A lone tryptophan stands out among the many acidic and amide side chains at this site on the molybdopterin synthase sulfur carrier subunit from Alteromonadaceae. The binder is an antibody Fv. All complexes here are modeled, and all binding outcomes are predictions rather than measurements.

Target: MIKVLFFAQLRETLGTEQCEVELDSCTINELKQQLIQSQPEWQQALTQANLLVAVNQAMANGQTVVKAGDEVALFPPVTGG

Starting binder: VH: QVKLVESGGGVVQPGRSLRLSCEASGFTVSFQAMHWVRQAPGKGLEWVAVIMPFNDNTYYADSVKGRFTISRDNSKNTVFMQMDSLRAEDTAVYYCHRREPKVGGIEDYWGQGTLVTVSS VL: DIQMTQSPSTLSASVGDRVTITCRASQFIDDSLAWYQQKPGKAPKLLIYKASNLQSGVPSRFSGSGSETHFTLTISSLQPDDVATYYCQEYYSYPRTFGQGTKVEIK

The predicted pose of the binder on its target:
């Protein structure tokens, strides 16, 4: 399982603070595709420009590979953190 | 509407092969972990195999390793299971299964099953 | 591989009785446990996920508890519609493992 955490306005927009996905590994872009497939109403929020991503508390990007046991944090596009 | 339809079951002799298909609608198999689960007549459920989305990694129950191969054709939105060197103990109803966590619940879908009978 | 030991194998109770089924994992599985109900000729139906979360559309008389290695499914007041075979399944690692099942009957 890969754990996904949502922060700031994403929590309100998505209606949850977190979810888990049943994947052994993927890129962040692939993770977003899977989340949108499962929750189509999340498409607008998850495809917005400059969405910020961290993996195990380190800043990441759409090409970063994550594995089962990793924690992915998603933030809306804001300055500073 | 999510739907899973298995096909390809039948009666075969030991040592022969069959290929099962699971055709999906209402979602795209390329984005989902897809499972096979079987149930021998009058017996319990046994998980058999999974294929992961994106990387196509596969995992198998020890009872079928080396004999069964799960695969996916994204253009047909279909998952396959090639079953080689079939044995009498492989006789079962084979289910295609999808489970995925979501907000406020889980998506849990099963096909109707396809019967495989391995006998002389 | 993780083994799931389910007990009892068969349970007979009266309508209105409290029914308890247990499932024990041979290794730590956190709360990655599902409970399924299966009636003859039908595919399994998910009742409980993450050990204690009730699936949408499942009657509130069903509840789940436990974590790590010891898990319980409870039916607070058994109904005729609850006659079925119940399975636990761990989804912590691959290969995945079901318990052997518990057949619930009405006396």
């Amino acid at each position: 399982m890969i754990k996904v955490l949502f922060f700031a306005q994403l929590r309100e927009t998505l209606g949850t603070e977190q979810c888990e996905v049943e994947l052994d590994s993927c890129t962040i872009n692939e993770l977003k595709q899977q989340l949108i497939q499962s929750q189509p109403e999340w498409q607008q929020a998850l495809t917005q420009a400059n969405l910020l991503v961290a993996v195990n508390q380190a800043m990441a990007n759409g090409q970063t590979v994550v594995k089962a046991g990793d924690e992915v944090a998603l933030f809306p596009p804001v300055t500073g953190g | 509407q999510v739907k899973l339809v298995e096909s390809g079951g039948g009666v075969v002799q030991p040592g022969r092969s069959l290929r099962l298909s699971c055709e999906a609608s209402g979602f795209t198999v390329s984005f989902q972990a897809m499972h096979w689960v079987r149930q021998a007549p009058g017996k319990g459920l046994e998980w058999v195999a999974v294929i992961m989305p994106f990387n196509d990694n596969t995992y198998y129950a020890d009872s079928v390793k080396g004999r069964f191969t799960i695969s996916r054709d994204n253009s047909k939105n279909t998952v396959f299971m090639q079953m080689d060197s079939l044995r009498a103990e492989d006789t079962a109803v084979y289910y295609c299964h999808r489970r995925e966590p979501k907000v406020g619940g889980i998506e849990d879908y099963w096909g109707q099953g396809t019967l495989v009978t391995v006998s002389s | 591989d993780i083994q799931m030991t389910q007990s009892p194998s068969t349970l007979s109770a009266s309508v209105g009785d409290r029914v308890t089924i247990t499932c024990r994992a041979s290794q730590f599985i956190d709360d990655s446990l599902a409970w399924y109900q299966q009636k003859p000729g039908k595919a399994p139906k998910l009742l409980i996920y993450k050990a204690s979360n009730l699936q949408s559309g499942v009657p509130s008389r069903f509840s789940g508890s436990g974590s790590e290695t010891h898990f319980t499914l409870t039916i607070s007041s058994l109904q005729p519609d609850d006659v079925a075979t119940y399975y636990c399944q761990e989804y912590y690692s691959y290969p995945r493992t079901f318990g052997q099942g518990t057949k619930v009957e009405i006396k």

H: and L: mark the binder's heavy and light chains, each numbered sequentially. Unprefixed residues belong to the target. The starting design is the first lead.

Problem: Would H:F54->S with H:K102->E be a step backward?

Solution: Yes, predicted binding worsens greatly, and no reliable pose emerges. Serine gives up the ring that rested on L23, E30 and Q34, while glutamate reverses a charge near Q39. Either could be responsible.

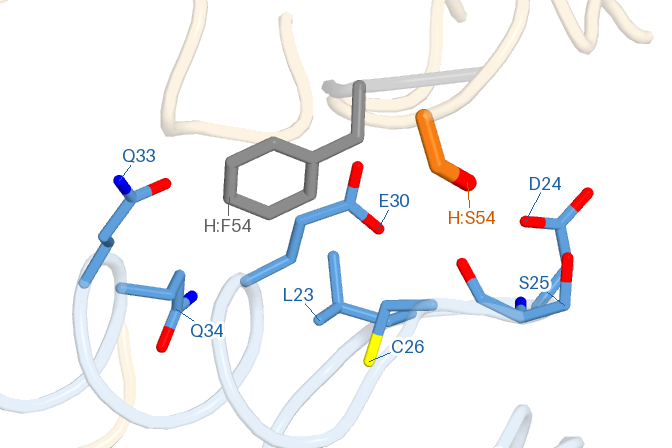
H:F54->S overlaid on the lead's pose near L23, E30 and Q34, with the old side chain gray, the new orange and the target blue. The close-ups each come from a single predicted structure, whose polar contacts are dashed; the text follows the consensus of the predictions, so the two can differ.

Problem: Say whether H:T28->Q, H:F31->I and H:H35->Y raise binding.

Solution: They are predicted to, and this becomes the current lead. In CDR-H1, H:Q28 and H:I31 both gain backbone hydrogen bonds with Q37, and H:I31 also reaches Q33. A closer fit to this helix may explain the gain, since position 35 still only grazes E22.

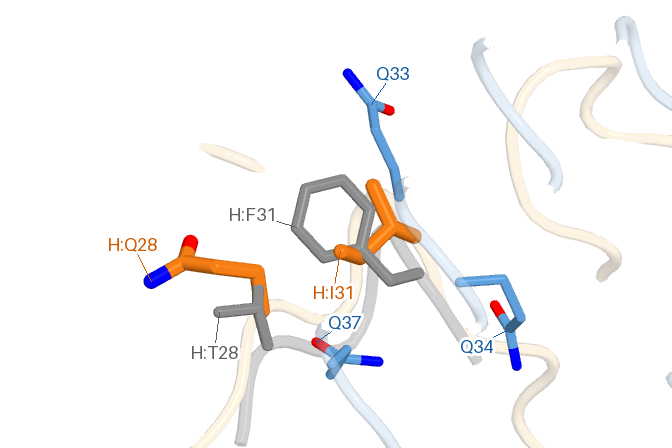
H:F31->I and H:T28->Q beside Q33, Q34 and Q37.

Problem: Could H:F27->Y, H:R99->P and L:Y94->V give a tighter hold?

Solution: No, the predicted hold is far looser, with no dependable pose. Proline cannot keep H:R99's salt bridge to E22 and may distort CDR-H3. The other two positions had only marginal contacts.

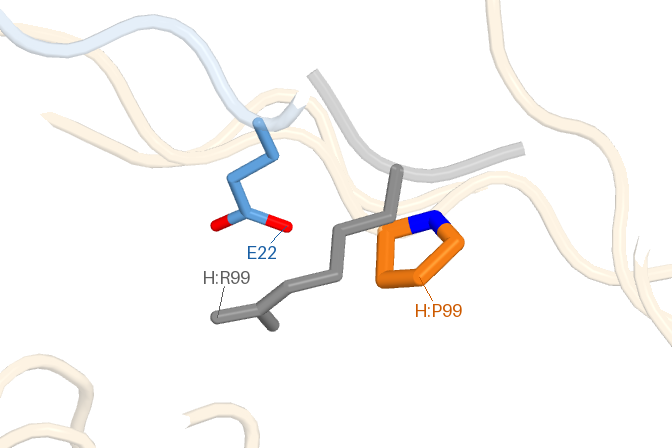
H:R99->P overlaid on the lead's pose near E22.

Problem: How would H:F27->Y, H:F54->I and L:Y91->F change engagement?

Solution: They weaken predicted engagement. H:I54 trades C26 for Q34, and L:F91 draws back from M1. Elsewhere, the H:R99 salt bridge and the H:N55 hydrogen bond to S25 disappear, perhaps outweighing new contacts with E22.

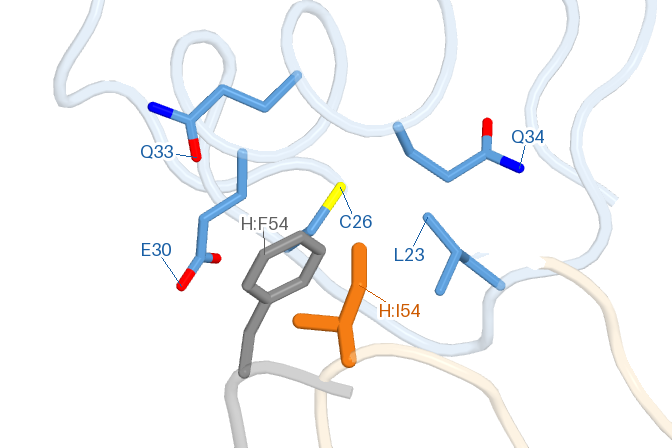
H:F54->I near L23, C26, E30 and Q34.

Problem: Would H:P53->Q, H:F54->K, H:R98->Y and H:R99->K set the binder back?

Solution: Yes, far back in the prediction, leaving no credible pose. H:P53 and H:F54 both covered L23, and flexible polar replacements probably suit that leucine poorly, though the CDR-H3 changes may also contribute.

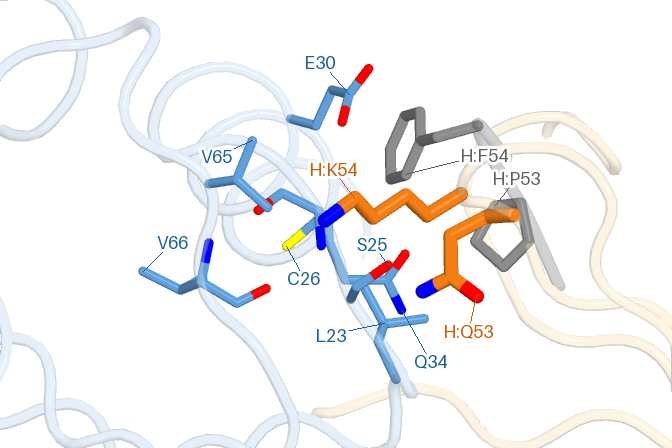
H:F54->K and H:P53->Q overlaid on the lead's pose near L23 and E30.

Problem: Say whether H:I31->Y with L:S32->Y improves binding.

Solution: It does in the model, making this the current lead. H:Y31 stays against Q33 and Q37, though without the backbone hydrogen bond. L:Y32 plausibly adds reach: where serine had no stable contact, it lies against M1 and E20 and hydrogen-bonds to E20.

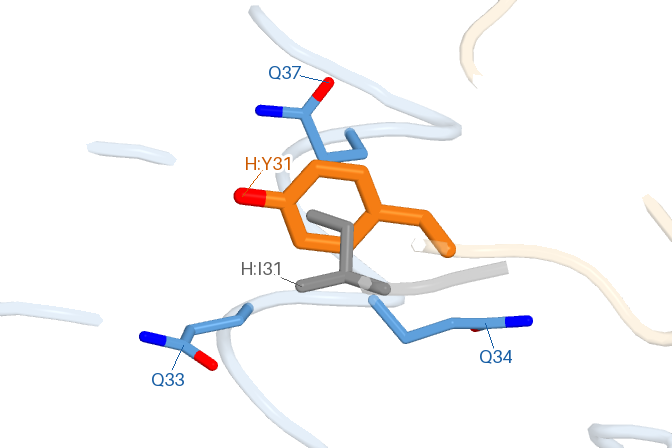
H:I31->Y beside Q33, Q34 and Q37.

Problem: Could H:N57->R, H:R99->K and L:Y32->T tighten the grip?

Solution: No, the expected grip is much looser, and the pose is uncertain. These substitutions disturb partners of D24, E22 and E20 at once. Threonine is probably too short to replace the tyrosine, and added positive charge does not rescue the design.

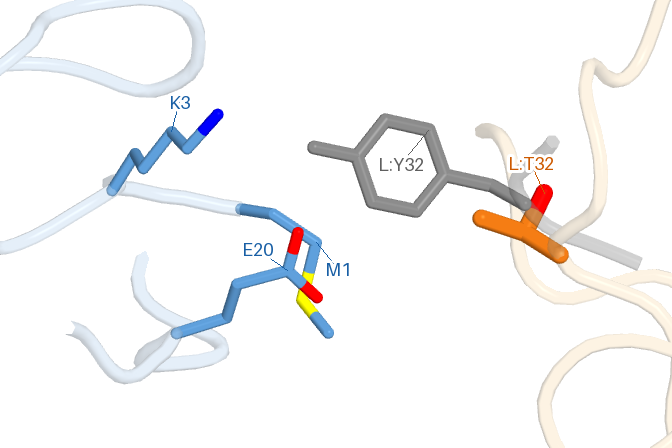
L:Y32->T near M1, K3 and E20.

Problem: What would H:Y31->E and H:V103->I do to engagement?

Solution: They are predicted to weaken it. H:E31 keeps Q37 but loses Q33, and brings negative charge to an acidic target. H:I103 adds Q39 to valine's contacts with T16 and W42, without a net benefit for the pair.

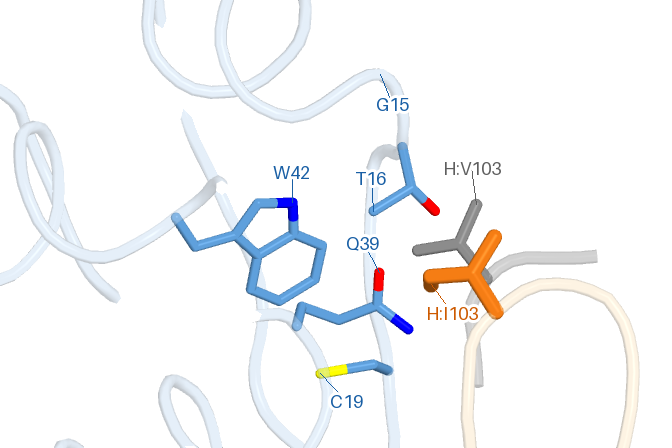
H:V103->I near T16, Q39 and W42.

Problem: Would H:F54->I with H:Y59->H be a step backward?

Solution: Yes, a large predicted one. H:I54 keeps E30 but loses L23 and Q34, while H:H59 still hydrogen-bonds to D24 but no longer packs against it. The smaller side chains seem to loosen CDR-H2, and the H:R99 salt bridge goes too.

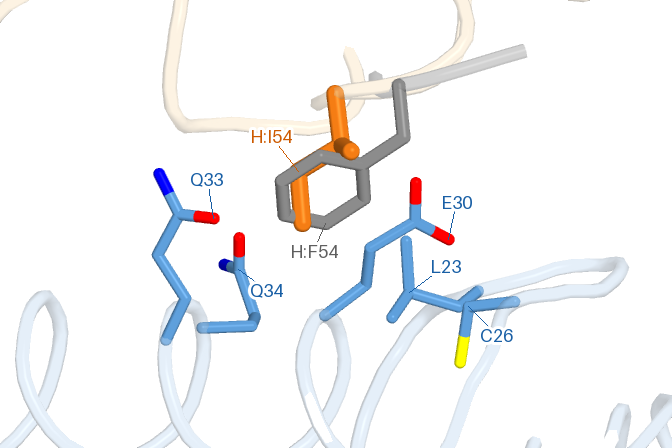
H:F54->I near L23, E30 and Q34.

Problem: Say whether H:Q32->F and H:Y35->H raise binding.

Solution: They do, by prediction, and both enter the current lead. Glutamine merely brushed the helix, whereas H:F32 lies across Q34, Q37 and S38. The restored H:H35 keeps tyrosine's hydrogen bond to E22, and L:Y94 adds another. The ring's broader coverage is a plausible contributor.

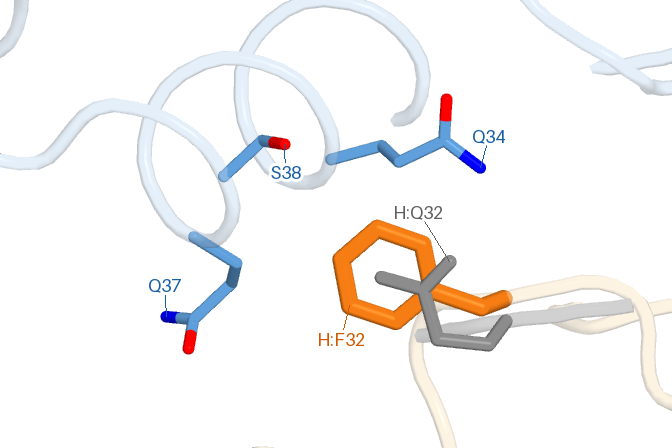
H:Q32->F beside Q34, Q37 and S38.

Problem: Could H:F54->E, H:Y59->W and L:Y91->G give a tighter hold?

Solution: No, the modeled hold is far looser, without a trustworthy pose. Glutamate may repel E30, tryptophan lacks tyrosine's hydroxyl for D24, and glycine removes the ring that met M1.

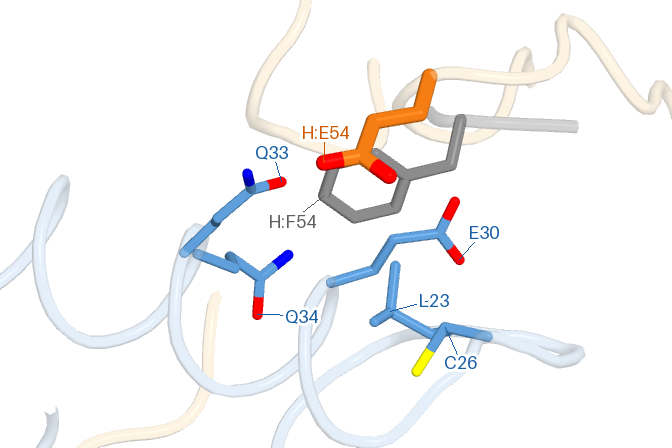
H:F54->E overlaid on the lead's pose near L23 and E30.

Problem: How would H:Y31->R with H:V103->I change engagement?

Solution: It greatly weakens predicted engagement. H:R31 keeps only Q37, losing Q33 and a backbone hydrogen bond with Q34, and neighboring H:F32 loses Q34 and Q37. Both charges have now fared poorly at position 31, but always alongside H:I103, which could share the blame despite its wider contacts.

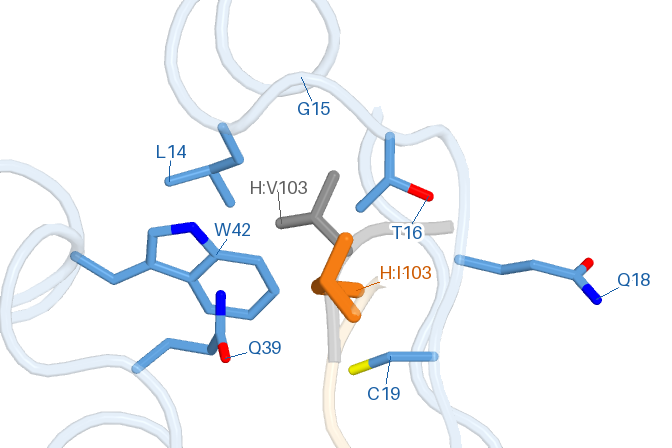
H:V103->I near T16, Q39 and W42.

Problem: Would H:F54->H with L:K50->E be a step backward?

Solution: Yes, predicted binding falls sharply, and no convincing pose remains. L:K50 sat near the like-charged K3 but formed a salt bridge with E20, which glutamate would likely repel. Histidine also makes position 54 more polar.

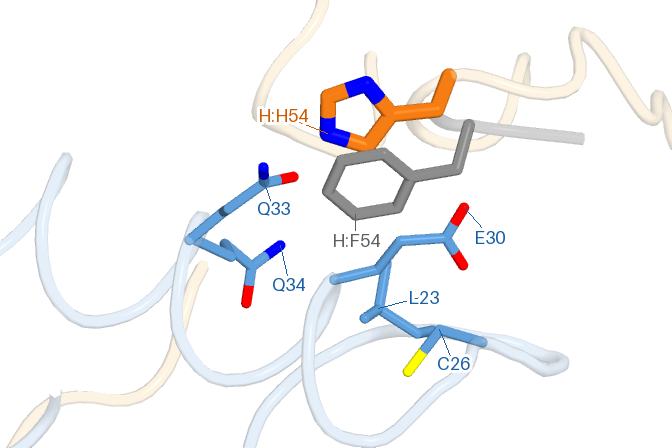
H:F54->H overlaid on the lead's pose near L23 and E30.

Problem: Say whether H:M52->Q, H:N55->H, L:Y91->F and L:R96->Y raise binding.

Solution: They are expected to, and all pass into the current lead. H:Q52 keeps methionine's packing on L23 and D24 and adds a hydrogen bond to the D24 backbone. H:H55 switches its hydrogen bonding from D24 and S25 to E30. L:Y96 replaces a salt bridge to E22 with a hydrogen bond and packing, while L:F91 leaves M1. Well-placed neutral donors may serve these acids as well as a charge does.

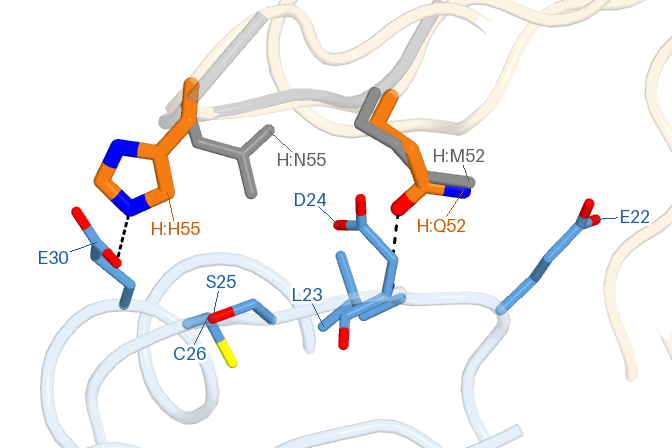
H:M52->Q and H:N55->H near L23, D24, S25 and E30.

Problem: Could H:Q28->E, H:A33->L, H:P101->A and L:Y96->H tighten the hold?

Solution: No, the predicted hold loosens. L:H96 only skims E22, and H:H35 loses its hydrogen bond there. H:L33 reaches L23 as H:Q52 and H:F54 lose it, suggesting crowding. Positions 28 and 101 had little contact to lose.

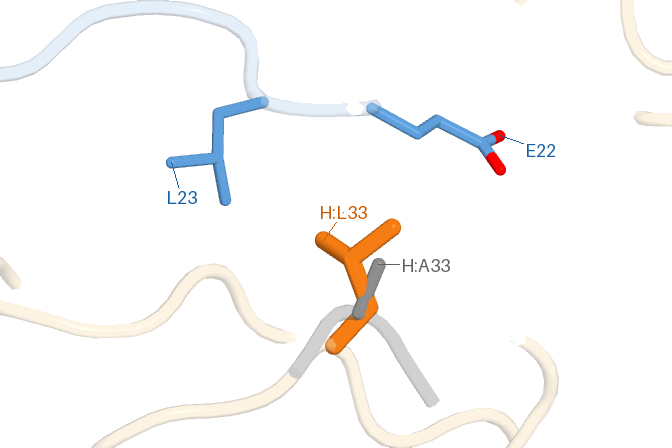
H:A33->L beside E22 and L23.

Problem: How would H:F32->T, H:F54->K, H:H55->Y and H:R99->Y affect engagement?

Solution: Computed engagement is far weaker, with no settled pose. The rings covering Q37, S38 and L23 go, along with histidine's hydrogen bond to E30. H:R99 only grazes E22 in this lead, so the other changes seem likelier causes.

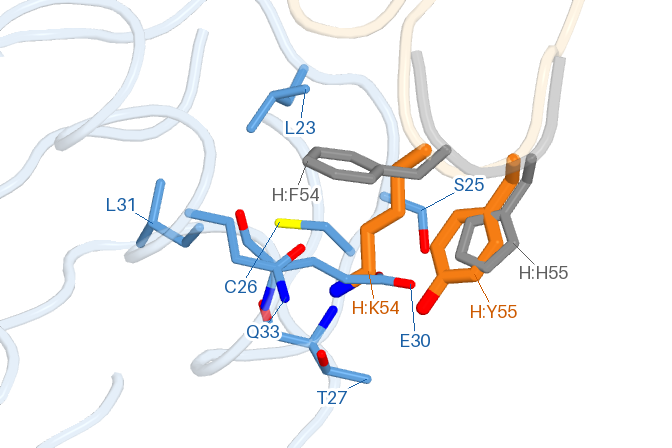
H:F54->K and H:H55->Y overlaid on the lead's pose near L23 and E30.

Problem: Would H:F32->A with H:A33->V set the binder back?

Solution: Yes, predicted binding is far worse. H:A32 cannot reach Q37 or S38, and H:V33 only brushes E22, where alanine fitted closely. The H:H35 hydrogen bond vanishes, and a restored H:R99 salt bridge apparently cannot compensate.

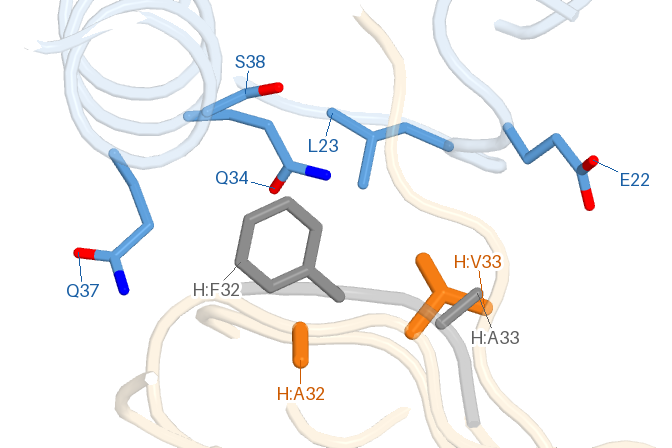
H:F32->A and H:A33->V near E22, Q37 and S38.

Problem: Say whether H:E100->H and H:P101->K raise binding.

Solution: They don't; predicted binding is about flat, so the lead stays. H:H100 preserves the hydrogen bond to S38, and H:K101, like proline, hardly meets E20. Gains at H:Y31 may offset H:F32's loss of Q37.

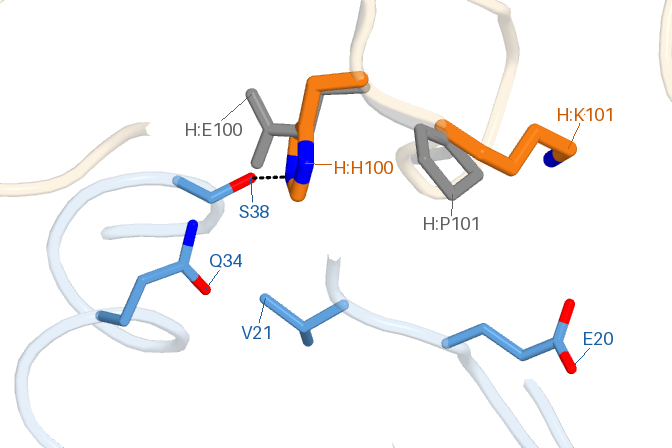
H:E100->H and H:P101->K near E20 and S38.

The best design is the lead that introduced H:Q52, H:H55, L:F91 and L:Y96, and it also carries H:Q28, H:Y31, H:F32 and L:Y32. Its interface is modeled with confidence, and it is predicted to bind far better than the start.

Final binder: VH: QVKLVESGGGVVQPGRSLRLSCEASGFQVSYFAMHWVRQAPGKGLEWVAVIQPFHDNTYYADSVKGRFTISRDNSKNTVFMQMDSLRAEDTAVYYCHRREPKVGGIEDYWGQGTLVTVSS VL: DIQMTQSPSTLSASVGDRVTITCRASQFIDDYLAWYQQKPGKAPKLLIYKASNLQSGVPSRFSGSGSETHFTLTISSLQPDDVATYYCQEFYSYPYTFGQGTKVEIK

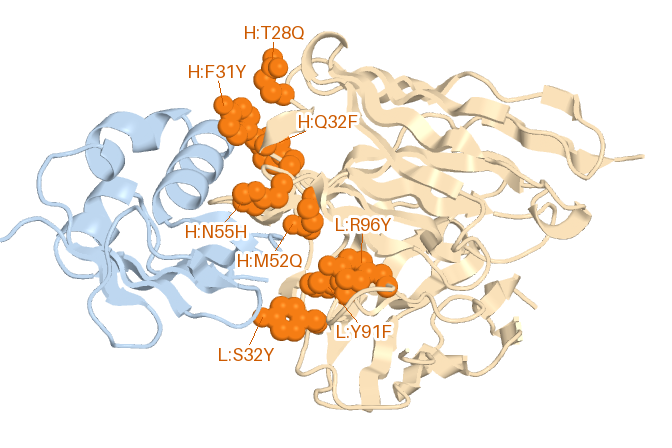
The final complex, target pale blue and binder pale orange, with side chains that differ from the start as orange spheres.

The predictions favor aromatic rings at H:31 and H:32 against the Q37 helix, and phenylalanine at H:54 over L23 and E30. Every design replacing H:F54 fared worse, though each carried other substitutions. Small H:A33 fits against E22, and H:V103 suffices at W42.

The target's acids appear to want well-placed hydrogen-bond donors: L:Y32 and L:K50 for E20; H:H35, L:Y94 and L:Y96 for E22; H:Q52, H:N57 and H:Y59 for D24; and H:H55 for E30. The models argue against acids facing E20 or E30, extra bulk at H:33, and shrinking the rings at H:32 or L:32. They do not reward positive charge merely because the target is acidic.